The target was N-acetyl-beta-hexosaminidase from Streptomyces spectabilis, possibly a single domain of it.

Target sequence: MDVHALRSALRASGVPDGYHWIEGVHEPVPTPPDFVYLRGDGQGAWEVGTYERGAWQPLARGLDEAEACRRMLRLLT

Starting nanobody, numbered sequentially rather than by an antibody scheme: QVQLQESGGGLVQAGGSLRLSCAASGSIDLIYVMGWYRQAPGKEREFVAGISLTGSTLYADSVKGRFTISRDNAKNTVYLQMNSLKPEDTAVYYCAVSEGFIPRSLFNREGNYEYWGQGTQVTVSS

Predicted structure:
Amino acid sequence: MDVHALRSALRASGVPDGYHWIEGVHEPVPTPPDFVYLRGDGQGAWEVGTYERGAWQPLARGLDEAEACRRMLRLLT
Amino acid sequence: QVQLQESGGGLVQAGGSLRLSCAASGSIDLIYVMGWYRQAPGKEREFVAGISLTGSTLYADSVKGRFTISRDNAKNTVYLQMNSLKPEDTAVYYCAVSEGFIPRSLFNREGNYEYWGQGTQVTVSS
């Protein structure tokens, strides 16, 4: 699963656009107050976490794309 | 699939303290939100406090400054430290959990919680 397939799966499952944020694919504006995010970790891998009241709270780092997508999907479905 | 076991209820004098615990067991992969609700006789069940996996919290206005929610992620256990108890705090306290993400602003929505405990009685005498 890649980030584009992830975005499609989240929408098909009825996950609100304000509950998720995917770097380069779905970055809602204005920034929602609380969401699950998937972004690059600055090391060539991926990070999944939650954004809560202006703070990025990592749950997992160093993930390949497929694992990051699976973790985000699990949190949101 | 997930079973919740509350403990720590009882009878206490006004101004006293109690600590509630709720342990989740069974087929658990991830518990994102754990929370406490309460119901007094003849009243609707109301939100008390909730805490996310990452430590984000929400409290009902009636308990802010007196109650503290915390969790031990390794044990899948949530706690409610209740200080400065008042007779109005008398209720059955229920533990509730969600495996899925809930935004903090919606921790107080009963319908977002998938599993519920049987409740523990807290009685505060004047």
């Amino acid at each position: 699963m890649d980030v584009h397939a992830l975005r499609s799966a989240l929408r098909a499952s009825g996950v609100p656009d304000g509950y998720h944020w995917i770097e380069g694919v779905h970055e809602p504006v204005p920034t929602p107050p609380d969401f699950v995010y998937l972004r690059g970790d600055g090391q060539g891998a991926w990070e999944v976490g939650t954004y809560e009241r202006g703070a990025w709270q990592p749950l997992a780092r160093g993930l390949d794309e497929a694992e990051a997508c699976r973790r985000m999907l699990r949190l949101l479905t | 699939q997930v079973q919740l076991q509350e403990s720590g209820g009882g009878l206490v004098q006004a101004g006293g303290s109690l600590r509630l615990s709720c342990a989740a067991s069974g087929s658990i992969d991830l518990i994102y939100v754990m929370g406490w609700y309460r119901q007094a006789p003849g009243k609707e069940r109301e939100f008390v406090a909730g805490i996310s996996l990452t430590g984000s919290t929400l409290y009902a206005d009636s308990v802010k400054g007196r109650f503290t929610i915390s969790r031990d992620n390794a044990k899948n256990t949530v706690y409610l430290q209740m200080n400065s108890l008042k007779p109005e705090d008398t209720a059955v306290y229920y533990c509730a959990v969600s495996e899925g993400f809930i935004p903090r602003s919606l921790f107080n929505r009963e319908g977002n919680y998938e599993y519920w405990g049987q409740g523990t009685q807290v009685t505060v005498s004047s």

The structures and binding effects described here, however plausible, were computed and not measured.

The first round made the substitution Y32K in the binder's CDR1, where Tyr32 rested against the target's Thr50 and hydrogen-bonded to its Glu52. Were the binder to take on Y32K, the predicted result would be a loss of binding. The variant could not be placed reliably on the target. Lysine might have paired with the glutamate, but its flexible chain was probably a poor replacement for a flat ring holding a hydroxyl in position.

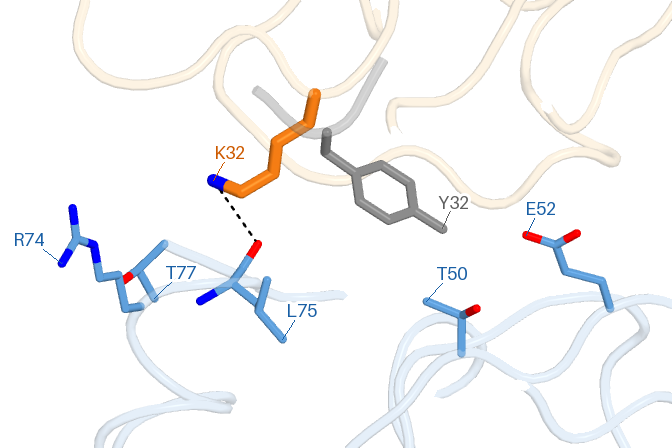
Y32K near target Thr50, Glu52 and Leu75, with the old side chain gray, the new one orange and target residues blue. Only one of the repeated predictions is pictured each time, with dashes for its possible hydrogen bonds; the text goes by what most predictions agree on, which may be fewer bonds.

Next, Y32R replaced the same tyrosine, again removing the ring beside target Thr50 and the hydroxyl bonded to Glu52. Predicted binding after Y32R was weaker, and the binding geometry was again uncertain. Even arginine's planar, hydrogen-bonding tip did not compensate, suggesting that tyrosine's shape mattered more than a charge opposite to the glutamate's.

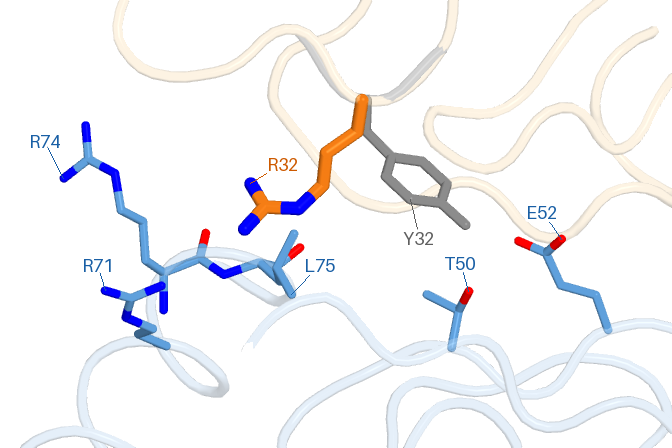
Y32R laid onto the earlier design's pose, near target Thr50, Glu52 and Arg74.

In CDR3, R104K changed an arginine that sat close to the target's similarly charged Arg53. The variant's affinity was estimated to be close to that of the parent sequence, the best design so far. Lys104 still put a positive charge near Arg53, so any repulsion presumably remained.

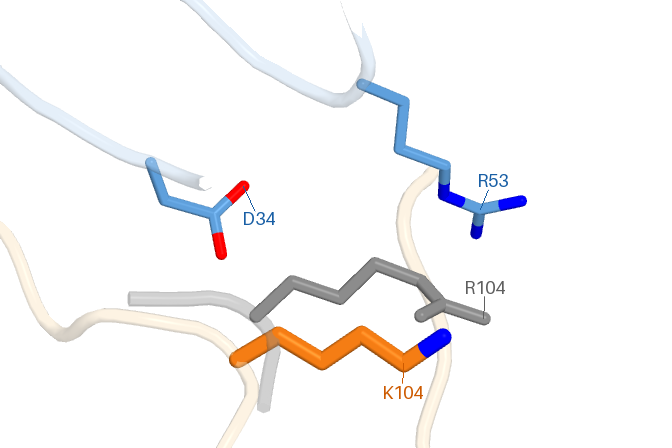
R104K beside target Asp34 and Arg53.

F101L altered the CDR3 phenylalanine that nestled among target Tyr19, Asp34, Phe35, Val36, Thr50 and Leu76, with a backbone-to-backbone hydrogen bond to Leu75. The substitution was predicted to cost binding, and no dependable model of the complex emerged. Leucine is hydrophobic too, but smaller and not flat, so it probably left this largely nonpolar pocket underfilled.

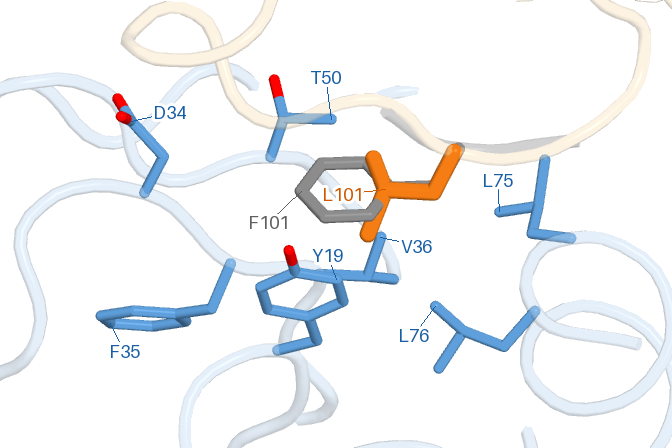
F101L among target Tyr19, Phe35, Val36 and Leu76.

R104L returned to the binder arginine whose charge lay near target Arg53. Binding after R104L was computed to be stronger. Leu104 lay against Arg53, whose side chain offers a nonpolar stem as well as a charged tip. Since lysine had made no difference, the gain likely came from exchanging repulsion for close contact. This variant became the parent sequence.

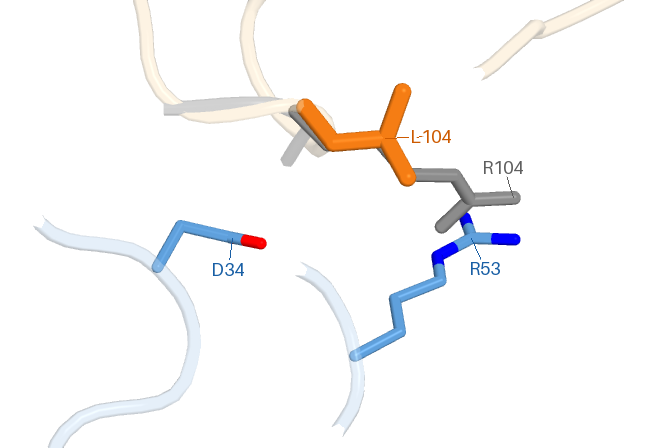
R104L beside target Asp34 and Arg53.

In CDR2, S56T added a methyl group to a serine that hydrogen-bonded to target Glu52. The estimated affinity was similar to that of the parent sequence. Thr56 kept the bond and also leaned against the glutamate, but the extra contact apparently added little. Ser56 was retained.

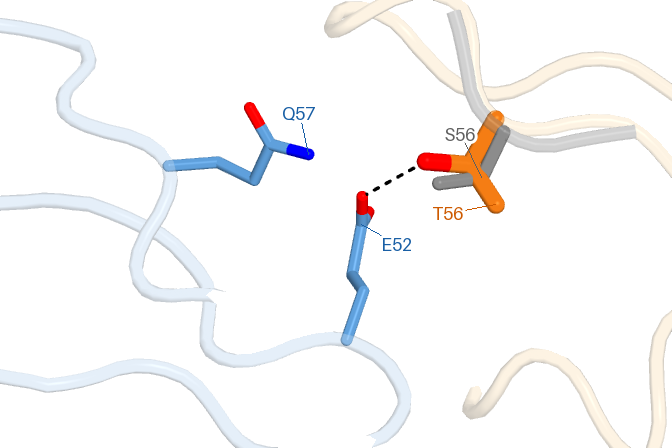
S56T near target Glu52 and Gln57.

T57Y changed the neighboring CDR2 threonine, which had no lasting contact with the target. Adopting it was expected to leave binding essentially unchanged. Tyr57 made no sustained contact either, so the larger ring seemed to have nothing to work against.

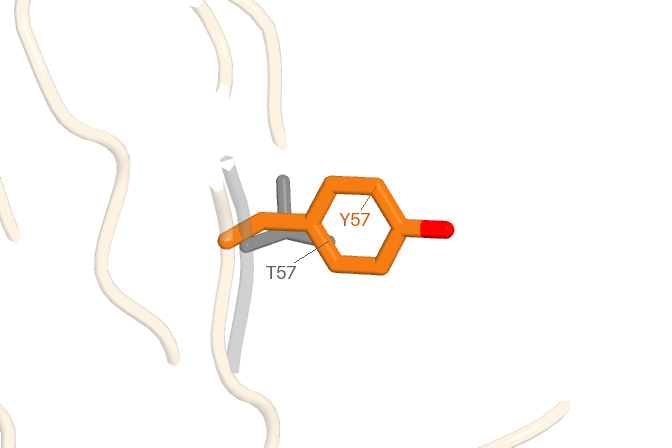
T57Y, with no target residue close enough to be drawn.

P103Y replaced the CDR3 proline that lay against target Tyr19 and Asp34. Modelled binding after P103Y was far weaker, and the variant found no convincing position on the target. Proline is compact and restricts the backbone, so tyrosine may have crowded the site, loosened the loop carrying the binder's Phe101, or both.

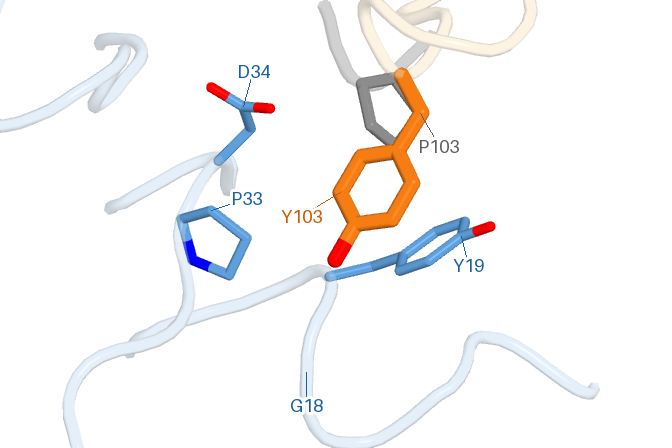
P103Y near target Tyr19, Pro33 and Asp34.

S52K lengthened a CDR2 serine that only grazed the target's Glu52. Affinity was estimated to fall below that of the parent sequence, and the arrangement of the complex became uncertain. The lost contact was too slight to explain this, but a long, charged chain may not have fitted where the binder's Tyr32 and Ser56 already met the glutamate.

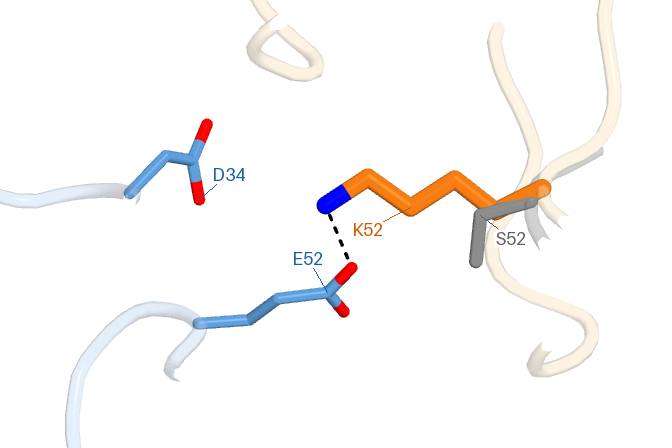
S52K near target Asp34 and Glu52.

L104M exchanged the binder leucine resting on target Arg53 for a more flexible nonpolar residue. The predicted result was no real change in binding. Met104 made the same contact, consistent with this position favoring an uncharged, hydrophobic side chain without demanding an exact shape. Leucine stayed.

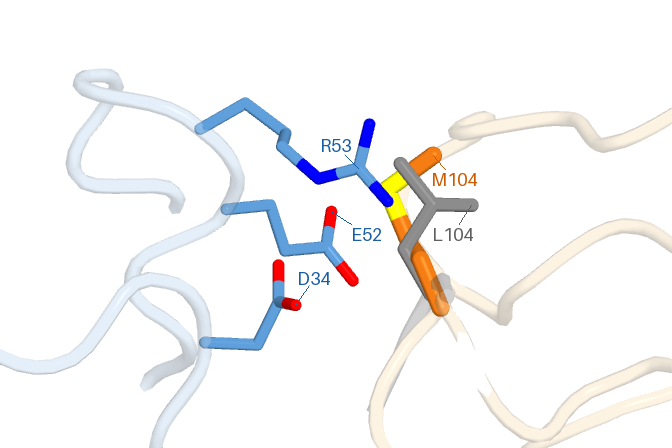
L104M near target Asp34, Glu52 and Arg53.

T57A trimmed the CDR2 threonine that made no persistent target contact. Computed binding afterward was about the same. Ala57 also stayed clear of the target, and although the binder's Asp29 lost its close packing with target Arg74, this had no evident cost. With large and small replacements both tolerated, position 57 appeared to contribute little.

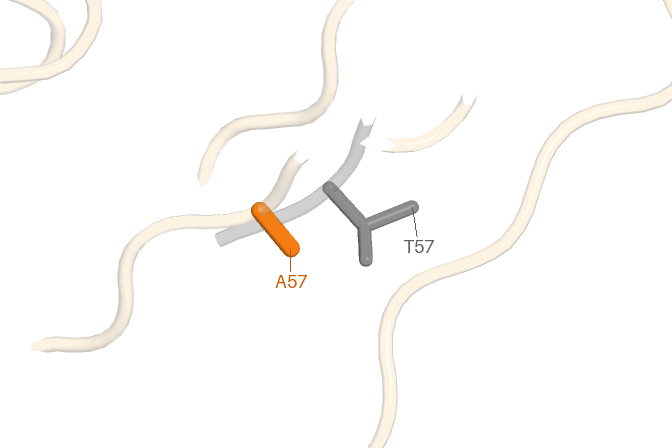
T57A, with no target residue near enough to be shown.

In CDR1, L30W enlarged a leucine that touched the target's helical Leu75. The variant's affinity was estimated to be near that of the parent sequence. Trp30 touched the same leucine and gained no other partner, so its added surface probably went unused.

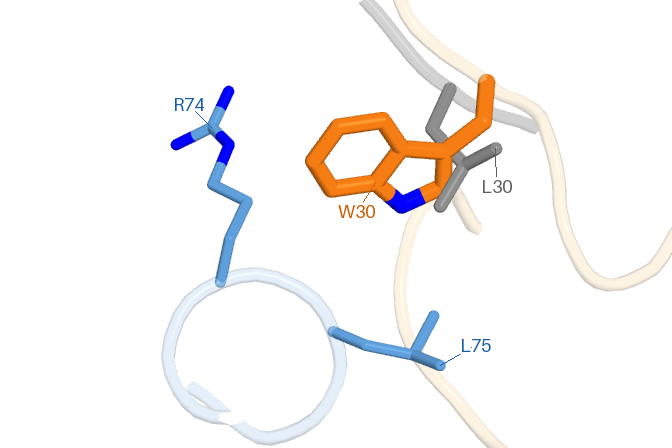
L30W beside target Arg74 and Leu75.

T54F replaced a CDR2 threonine that hydrogen-bonded to target Glu52 and contacted Gln57 and Leu59, all strand residues. Were the binder to take on T54F, the predicted result would be a large improvement in binding. Phe54 gave up the hydrogen bond but lay across Glu52, Gln57 and Leu59. Elsewhere, the binder's Leu30 switched from target Leu75 to Leu59, and its Leu53 lost contact with Leu59. Covering the strand surface with a broad ring probably outweighed the lost bond, though the rearrangement may have contributed. T54F joined R104L in the parent sequence.

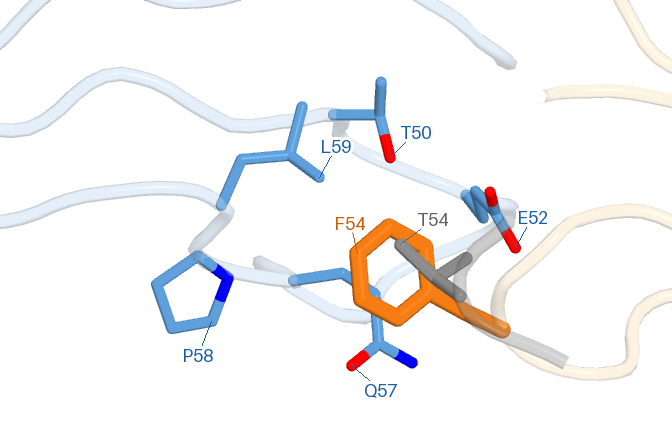
T54F near target Glu52, Gln57 and Leu59.

G100R gave a side chain to a CDR3 glycine that only brushed target Leu75. Predicted binding after G100R was stronger. Arg100 lay along Leu75 and hydrogen-bonded to the backbone of Thr77, the last residue of the target chain shown. Arginine likely suited the spot because its stem could cover a nonpolar neighbor while its tip reached a polar one. The substitution was carried forward.

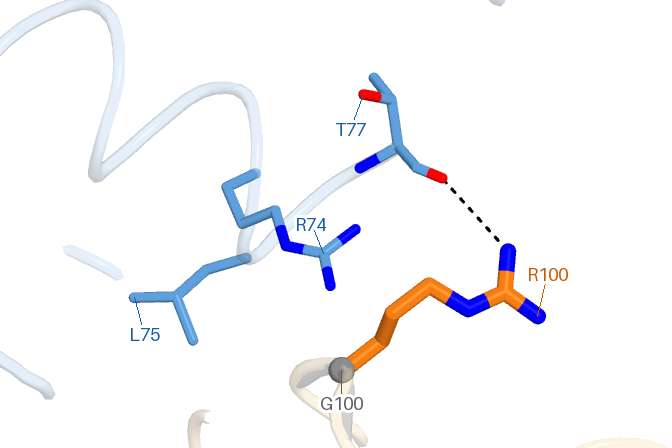
G100R near target Arg74, Leu75 and Thr77.

F101I revisited the binder phenylalanine seated among target Tyr19, Asp34, Phe35, Val36, Thr50 and Leu76 and backbone-bonded to Leu75. The variant's affinity was estimated to be far below that of the parent sequence, and its placement was unreliable. As with leucine, a smaller aliphatic side chain apparently could not fill the space occupied by the ring.

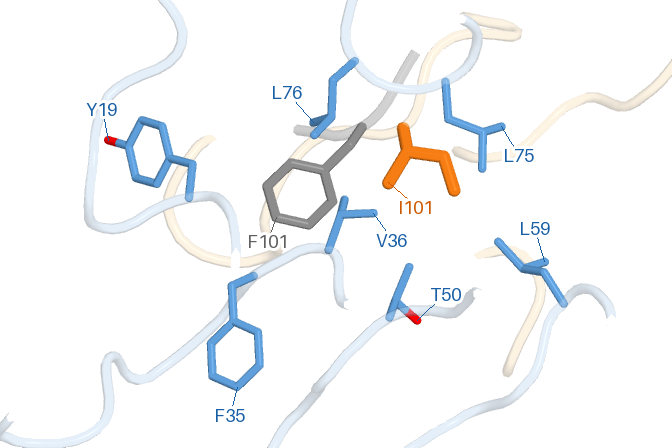
F101I among target Tyr19, Phe35, Val36 and Leu76.

Y32K was then tried on the updated parent sequence, where Tyr32 still contacted target Thr50 and hydrogen-bonded to Glu52. The predicted result was a large loss of binding, once more without a trustworthy bound structure. The gains elsewhere had evidently not made the tyrosine dispensable.

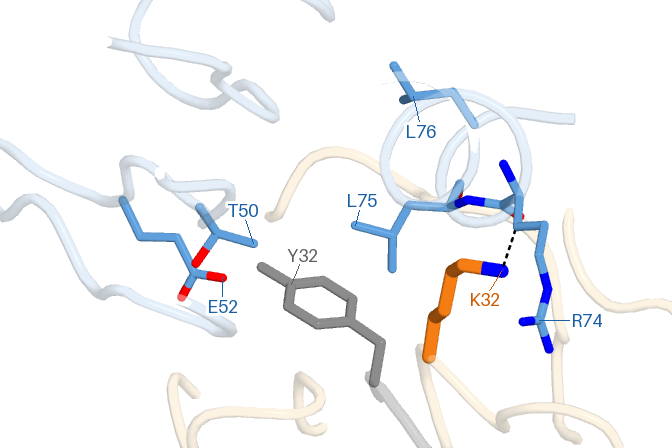
Y32K near target Thr50, Glu52 and Leu75.

The best design overall carried T54F/G100R/R104L. It was predicted to bind far better than the starting nanobody, and its interface was modelled with confidence.

Final sequence: QVQLQESGGGLVQAGGSLRLSCAASGSIDLIYVMGWYRQAPGKEREFVAGISLFGSTLYADSVKGRFTISRDNAKNTVYLQMNSLKPEDTAVYYCAVSERFIPLSLFNREGNYEYWGQGTQVTVSS

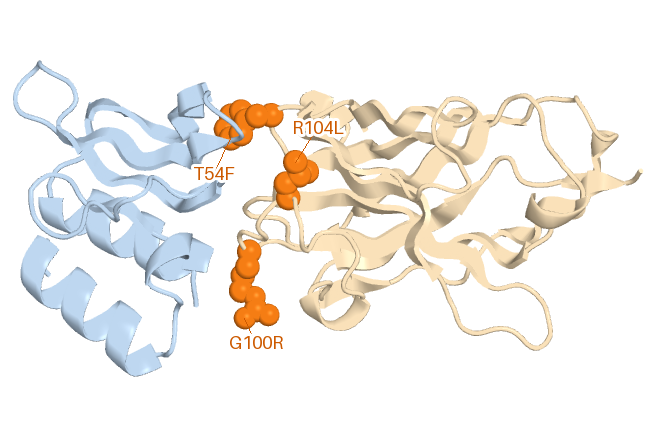
The whole final complex, with the target pale blue, the binder pale orange and the side chains that differ from the start as orange spheres.

The predictions favored a binder built around aromatic side chains. Phe101 filled the pocket lined by target Tyr19, Phe35, Val36 and Leu76, Tyr32 joined ring contact at target Thr50 to a hydrogen bond with Glu52, and Phe54 covered target Glu52, Gln57 and Leu59. Around these, they favored a compact proline at binder position 103 against target Tyr19, a nonpolar leucine or methionine at 104 against target Arg53, and an arginine at 100 reaching target Leu75 and Thr77.

Small hydroxyl side chains suited the space around target Glu52, which hydrogen-bonded to both Ser52 and Ser56 of the final binder. That design also had a backbone hydrogen bond from Leu104 to target Asp34, and a salt bridge from Asp29 to target Arg74 that was never tested by substitution.

The predictions argued against lysine or arginine at binder position 32 and lysine at 52, despite the nearby glutamate, and against a positive charge at 104, a smaller aliphatic residue at 101 or a bulky ring at 103. Extra size at binder positions 30 and 57, where it found no new partner, brought no expected benefit.